Mutating a nanobody against a CobE/GbiG domain

The site posed a problem of mixed chemistry. On this CobE/GbiG C-terminal domain-containing protein from Acetobacteraceae, oily side chains lay among polar groups across helices, loops and strands. A binder had to cover the former while compensating the latter for any water it displaced.

Target sequence: MIVGGLGCRLEASPEAMVEVVKQAIATWGLPHCFAVPPFRARHAAVQAVAQFFSLPVRTVDLLALASAQPRCLTHSERARITMGFGSIAEGCALAALGPQGRLLGARLAGEGVTCAFATRAGRVFSR

Starting nanobody sequence: QVQLVESGGGLVQAGGSLRLSCAASGFTLSKNPARWYRQAPGKEREWVAAIVGIESITYYADSVKGRFTISRDNAKNTVYLQMNSLKPEDTAVYYCNVTRKISYFGAEDYWGQGTQVTVSA

Co-folded model of the target and the binder:
């Protein structure tokens, strides 16, 4: 199972998010769902990605997102100041999978958008 | 009620070809994302290929690019994996996976039983 964490500024374009996710998929494969903080769940860029790839969006618990921050590879001071979390895309991907999740790499970035994929090592894909 | 049934696996010589099929029942494949995975003996399961619904965009793992082709025939409700120029390293159980989006926040995840592919030197 691969989870695609998404981060974006309020003014981010839907097209920018679709493009960064295409790059991530070319690198790491197609995720099973996207993960976002609750305050971005209905952002136009997130909706566009969900529709374009026909994949669901899940919101992550903000306590889980906070707990995931030390496991993130990159941090943004702007994101910490404006949204309360230094690593949104990486943090959401990890939060969605829990403590055994691991990032497939550092986030990819576009204009006002980020994405990062995570998986659980050694998982059997049945059920 | 939903099923994915894989077929087309078997024994083939190196350099040969196989076509795997994943027939869906109980729902329409349509634009739902579909994937092929494989698991070789003693190795972790790895992603092989994906087809994305809206524009039928395809993606491939580096190890199979140029040799494998994923496709979908919505009239037959079936996803295919055409495997050409097969190598012994392609020997694995191949699994079909489909994500059926139920809503913006929800999906169901379906798996086939797997089909064995064995490539002899």
């Amino acid at each position: 199972m691969i989870v695609g964490g998404l981060g974006c500024r309020l003014e981010a374009s839907p097209e920018a998010m679709v493009e960064v996710v295409k790059q991530a998929i070319a690198t790491w494969g197609l995720p099973h769902c996207f993960a976002v903080p609750p305050f971005r769940a209905r952002h136009a860029a997130v909706q566009a990605v969900a529709q374009f790839f026909s994949l669901p969006v899940r919101t992550v618990d903000l306590l889980a997102l906070a707990s995931a921050q030390p496991r993130c590879l990159t941090h943004s001071e702007r994101a910490r100041i404006t949204m309360g979390f230094g690593s949104i895309a990486e943090g959401c991907a990890l939060a969605a999978l829990g403590p055994q999740g691991r990032l497939l790499g550092a986030r990819l970035a576009g204009e006002g958008v980020t994405c990062a994929f995570a998986t659980r090592a050694g998982r059997v894909f049945s059920r | 009620q939903v099923q994915l049934v894989e077929s087309g696996g078997g024994l083939v010589q190196a350099g040969g070809s196989l076509r795997l099929s994943c027939a869906a029942s109980g729902f329409t494949l349509s634009k739902n994302p579909a994937r092929w995975y494989r698991q070789a003996p003693g190795k972790e399961r790895e992603w092989v290929a994906a087809i994305v619904g809206i524009e039928s965009i395809t993606y491939y793992a580096d190890s199979v690019k140029g040799r494998f082709t994923i496709s979908r025939d919505n009239a037959k409700n079936t996803v295919y994996l055409q495997m050409n120029s097969l190598k012994p390293e392609d020997t694995a159980v191949y699994y079909c996976n489909v994500t059926r989006k139920i809503s913006y926040f929800g999906a169901e995840d379906y798996w086939g039983q797997g089909t064995q592919v064995t490539v002899s030197a």

Every structure and outcome here reflects a computer model's picture of the interface, and none was measured in a laboratory. Residues are numbered sequentially along each chain, without an antibody numbering scheme. Each candidate mutated the running best, initially the starting nanobody, which was replaced only on improvement.

1. Mutating lysine 101 to glutamine in CDR3 was predicted to be neutral for binding. Lys101 had lain against target Ser54 and Leu55 and hydrogen-bonded to the backbone of target Ala50. Glutamine kept the packing but bonded to the Leu55 backbone instead, while binder Tyr59 lost touch with target Ala26. The positive charge therefore seemed dispensable.

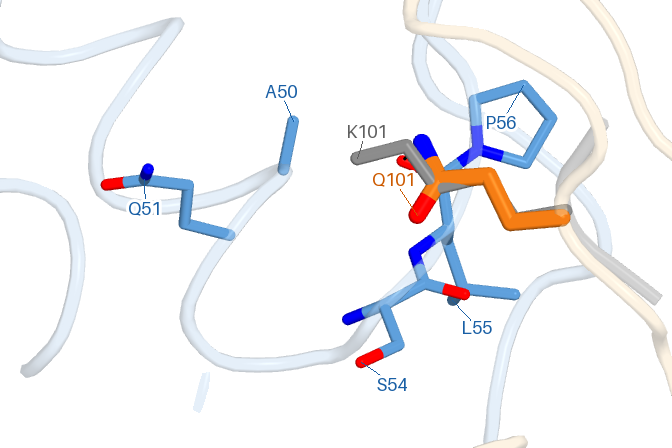
Lysine 101 to glutamine near target Ala50, Ser54 and Leu55, with the old side chain gray, the new one orange and target residues blue. Only one of the repeated predictions is pictured each time, with dashes for its possible hydrogen bonds; the text goes by what most predictions agree on, which may be fewer bonds.

2. Predicted binding after mutating arginine 35 to tryptophan in CDR1 deteriorated sharply. Arg35 had hydrogen-bonded to the backbone of target Leu30 and Pro31 and rested against Leu30 and His32. The variant could not be placed with confidence. A rigid indole probably could not replace arginine's reach and its several hydrogen-bond donors.

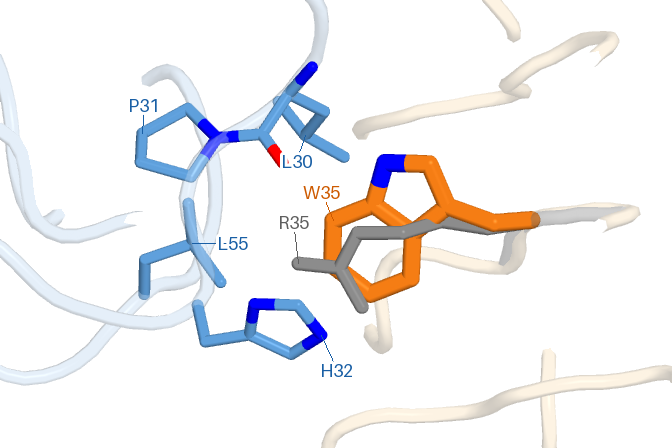
Arginine 35 to tryptophan, laid onto the earlier pose, near target Leu30, Pro31 and His32.

3. The serine 103 to valine variant was predicted to underperform the running best by a wide margin. This CDR3 serine had only grazed target Pro56, yet no reliable pose emerged with valine. The contacts did not explain the loss, although a branched side chain may have disturbed the loop's shape.

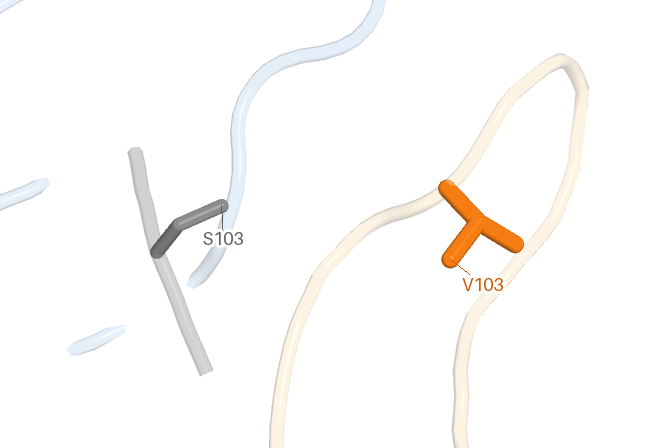
Serine 103 to valine, laid onto the earlier pose, with no target residue close enough to draw.

4. With tyrosine 104 mutated to arginine in CDR3, predicted binding fell far below the running best. Tyr104 had nestled among target Arg42, Gln47, Ala50 and Val57, hydrogen-bonding to the Ala41 backbone and pairing its own backbone with that of Val57. Arginine left the pose uncertain, suggesting that a flexible, charged chain was a poor substitute for the phenolic ring.

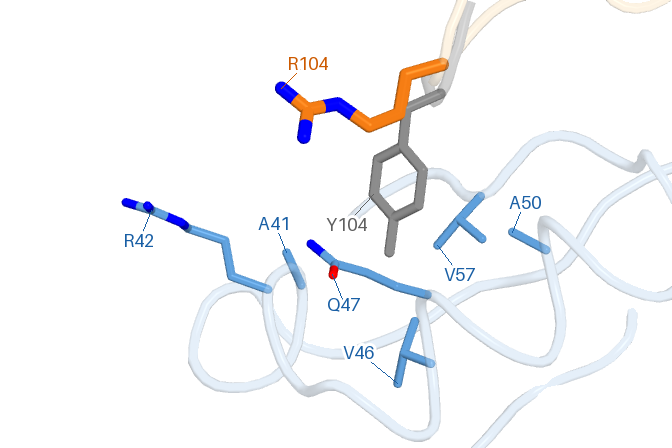
Tyrosine 104 to arginine near target Ala41, Arg42, Gln47, Ala50 and Val57.

5. Mutating tyrosine 59 to proline together with glycine 106 to proline was predicted to be severely detrimental, and no dependable pose remained. Tyr59 in CDR2 had covered Ile25 and Ala26 on a target helix, whereas Gly106 in CDR3 had merely brushed target Pro56. Proline restricts the backbone and removes its amide hydrogen, so either mutation could have been responsible.

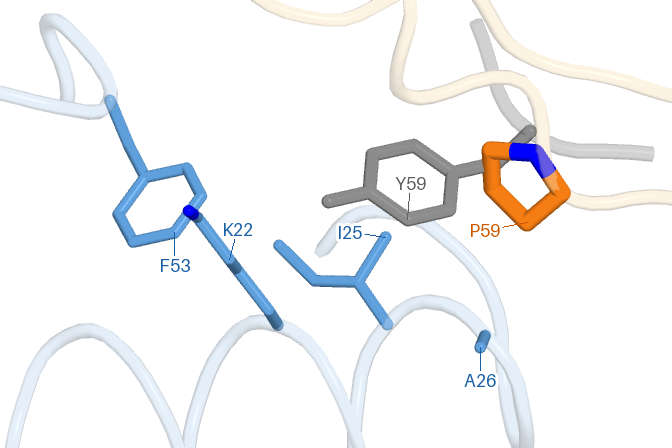
Tyrosine 59 to proline near target Lys22, Ile25, Ala26 and Phe53.

6. Modelled binding after mutating tyrosine 104 to valine deteriorated greatly, with no trustworthy pose. Valine was nonpolar, but short and without a hydroxyl to reach toward target Ala41. Taken with the arginine result, this suggested that neither length nor oiliness alone could replace the tyrosine.

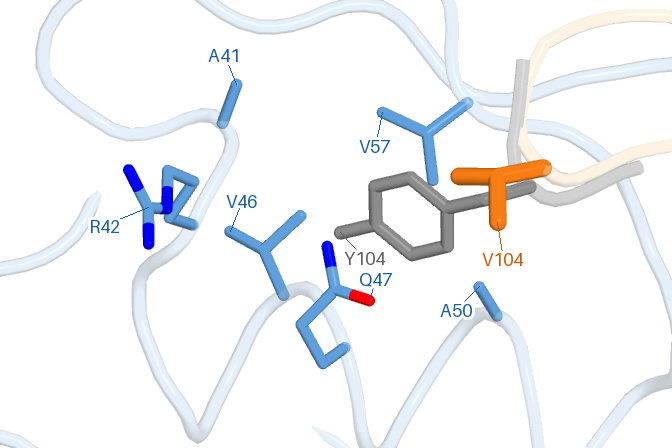
Tyrosine 104 to valine near target Ala41, Arg42, Gln47, Ala50 and Val57.

7. The variant combining asparagine 32 to serine with glycine 106 to glutamine was predicted to outperform the running best. In CDR1, Asn32 had skimmed target Ser54, and serine made no lasting contact. Gln106, like the glycine, only brushed target Pro56. These contacts neither explained the gain nor showed which mutation supplied it. Both were carried forward.

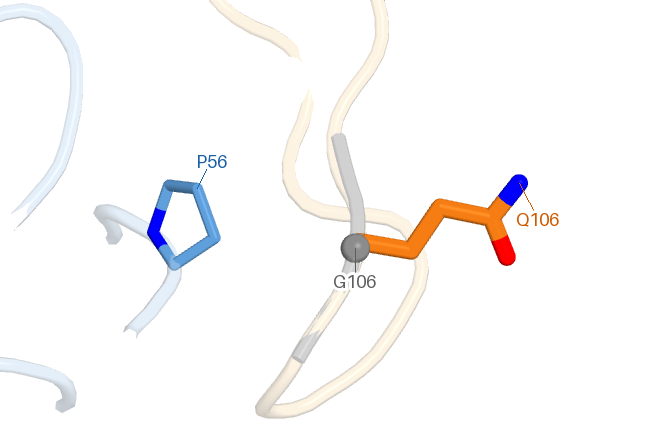
Glycine 106 to glutamine beside target Pro56.

8. With aspartate 109 mutated to asparagine in CDR3, predicted binding improved. Both residues made only glancing contact with target His32, but binder Asn97 now hydrogen-bonded to that histidine, and framework Trp47 gained contact with target Trp28. Removing the negative charge may have let the neighbouring groups settle more favorably. This candidate became the running best.

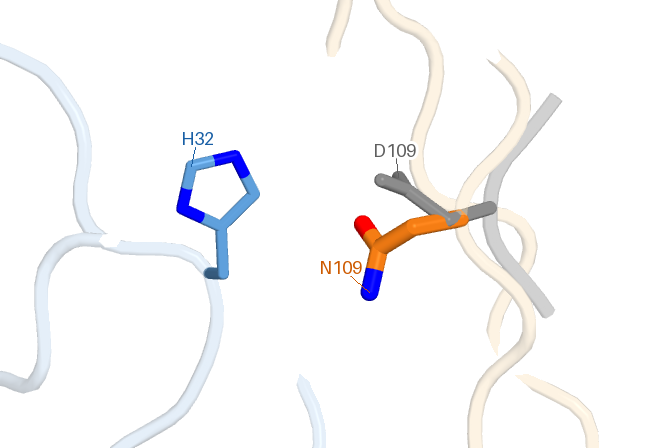
Aspartate 109 to asparagine beside target His32.

9. Mutating lysine 31 to threonine along with phenylalanine 105 to serine was predicted to be detrimental. CDR1 position 31 grazed target Ser54 before and after. In CDR3, Phe105 had leaned on target Arg42, whereas serine only skimmed target Pro56 and Val57. Lost packing was a plausible cause, but the two mutations were not separated.

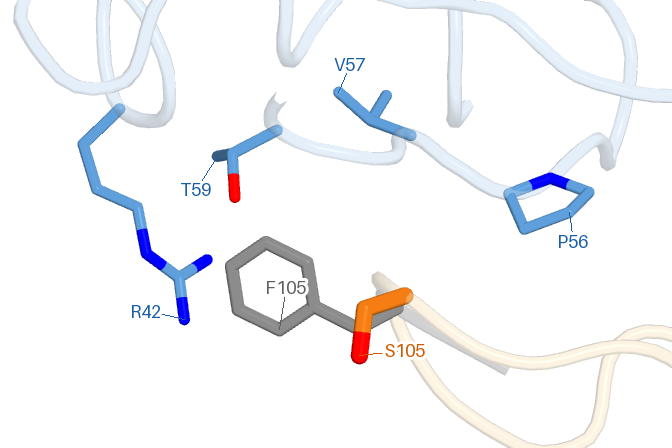
Phenylalanine 105 to serine near target Arg42, Pro56, Val57 and Thr59.

10. Predicted binding after mutating isoleucine 54 to arginine in CDR2 remained comparable. Neither side chain touched the target consistently, which probably explained why so different a residue was tolerated. Binder Pro33 lost contact with target Leu30, and the isoleucine was retained.

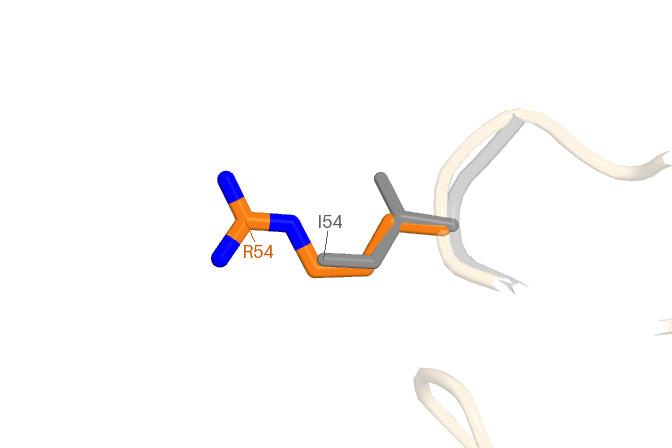
Isoleucine 54 to arginine, with no target residue close enough to draw.

11. The glycine 53 to proline variant was predicted to outperform the running best, and replaced it. This CDR2 glycine had made no stable contact, but the proline ring sat against target Ser54. Binder Ile54 also reached target Phe52, although binder Val52 left target Phe53. Proline may have both added surface and stiffened the loop in a useful shape.

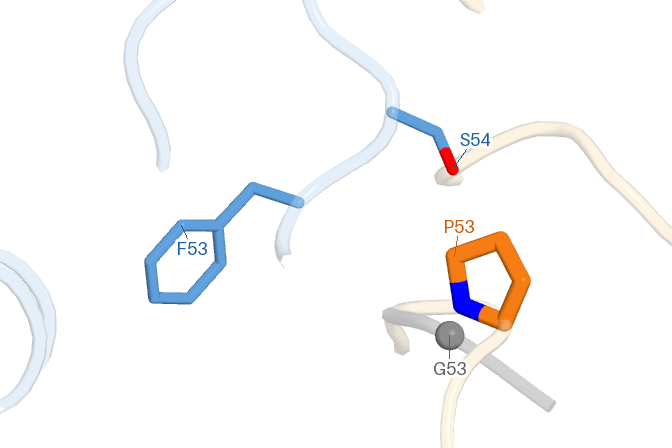
Glycine 53 to proline near target Phe53 and Ser54.

12. With asparagine 97 mutated to alanine at the base of CDR3, predicted binding deteriorated. The methyl group could not preserve the hydrogen bond to target His32, and binder Trp47 parted from target Trp28. Both contacts had appeared in candidate 8, so their joint loss supported the idea that they contributed to that gain.

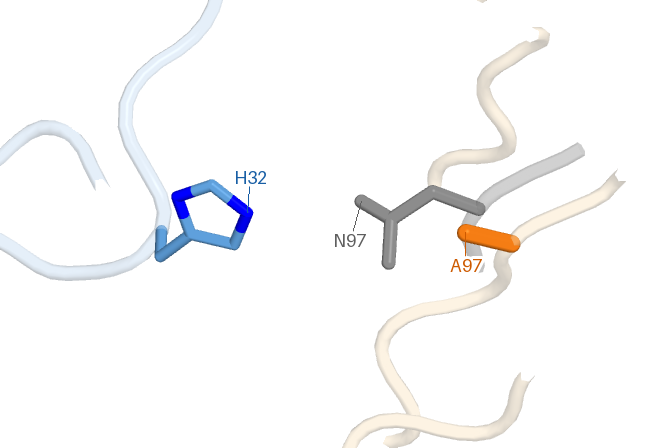
Asparagine 97 to alanine beside target His32.

13. Mutating phenylalanine 105 to methionine was expected to be neutral for binding. The ring had rested on target Ala41 and Arg42, while methionine made only light contact with these and with target Pro56, Val57 and Thr59. Close aromatic packing here appeared unnecessary, though phenylalanine stayed in the running best.

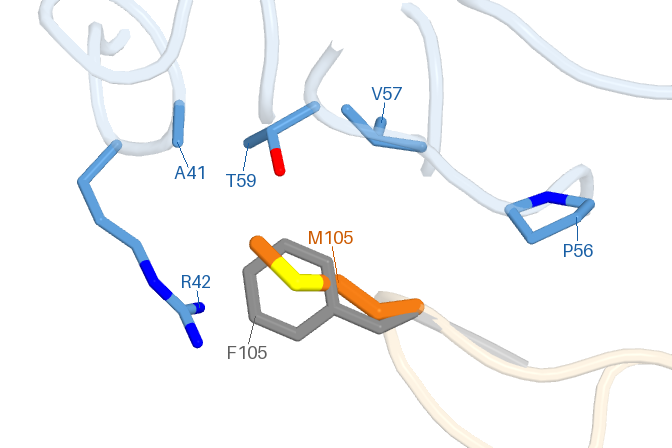
Phenylalanine 105 to methionine near target Ala41, Arg42, Pro56, Val57 and Thr59.

14. Computed binding after mutating glutamine 106 to serine remained comparable. Each residue just brushed target Pro56, so the gain in candidate 7 was unlikely to have required glutamine's amide. Glutamine was kept.

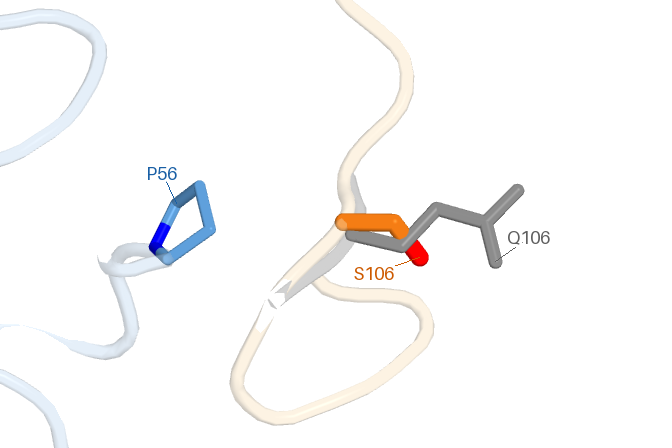
Glutamine 106 to serine beside target Pro56.

15. The variant combining lysine 101 to proline with phenylalanine 105 to threonine was predicted to parallel the running best. Proline kept contact with target Ser54 but gave up the packing against Leu55 and the hydrogen bonds to the Ala50 and Leu55 backbones. Threonine left target Ala41 and Arg42, only grazing Pro56 and Val57, and binder Pro33 slipped from target Leu30. Such tolerance suggested that neither original side chain was essential, and cautioned against blaming candidate 9 on the lost ring alone. Neither mutation was kept.

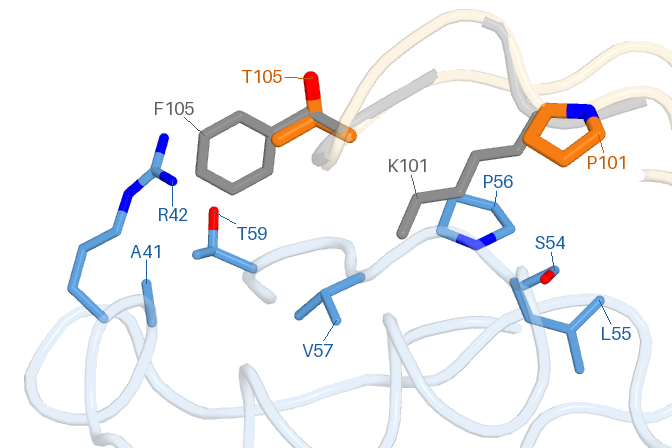
Lysine 101 to proline and phenylalanine 105 to threonine near target Ala41, Arg42, Ser54, Leu55, Pro56 and Val57.

16. With proline 33 mutated to threonine and proline 53 to tyrosine, predicted binding deteriorated sharply. Pro33 in CDR1 had fitted against target Leu30, Ser54 and Leu55. Threonine kept only Leu30, adding a hydrogen bond to the backbone of target Phe53. Tyr53 still met target Ser54, and binder Val52 regained target Phe53. Lost nonpolar packing or looser loops may have outweighed the new contacts, but neither mutation could be singled out.

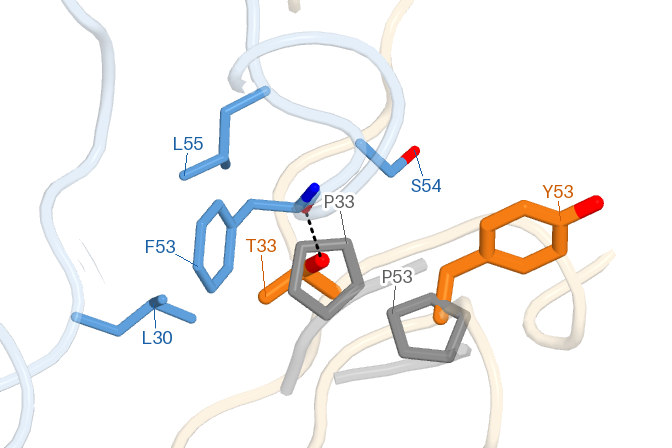
Proline 33 to threonine and proline 53 to tyrosine near target Leu30, Phe53, Ser54 and Leu55.

The best design overall was candidate 11, which carried asparagine 32 to serine, glycine 53 to proline, glycine 106 to glutamine and aspartate 109 to asparagine. It was predicted to bind far better than the starting nanobody, with a confidently modelled interface.

Final nanobody sequence: QVQLVESGGGLVQAGGSLRLSCAASGFTLSKSPARWYRQAPGKEREWVAAIVPIESITYYADSVKGRFTISRDNAKNTVYLQMNSLKPEDTAVYYCNVTRKISYFQAENYWGQGTQVTVSA

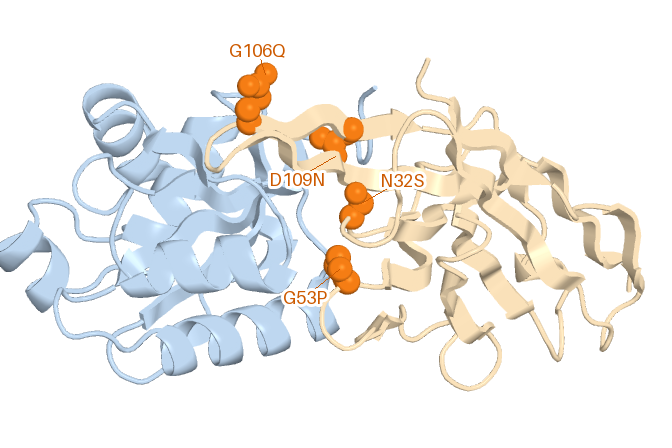
The whole final complex, with the target pale blue, the binder pale orange and side chains that differ from the start as orange spheres.

Against this target, the predictions favored a binder that combined nonpolar packing with hydrogen bonds to exposed backbone. Binder Arg35 supplied long-reaching donors to the target loop at Leu30 and Pro31, and Tyr104 supplied a polar-tipped ring between target Ala41 and Val57. Target His32 was best served by a hydrogen-bonding partner at binder position 97 and a neutral amide at 109. Proline was favored at binder position 53, against target Ser54. Binder Pro33, over target Leu30 and Leu55, and Tyr59, over target Ile25 and Ala26, also seemed worth preserving, although each was mutated only as part of a pair.

Binder positions 54, 101, 105 and 106 each accepted some substitution with little predicted effect. The predictions argued against tryptophan at 35, alanine at 97, valine at 103, arginine or valine at 104, introducing prolines at 59 and 106 together, and removing those at 33 and 53 together.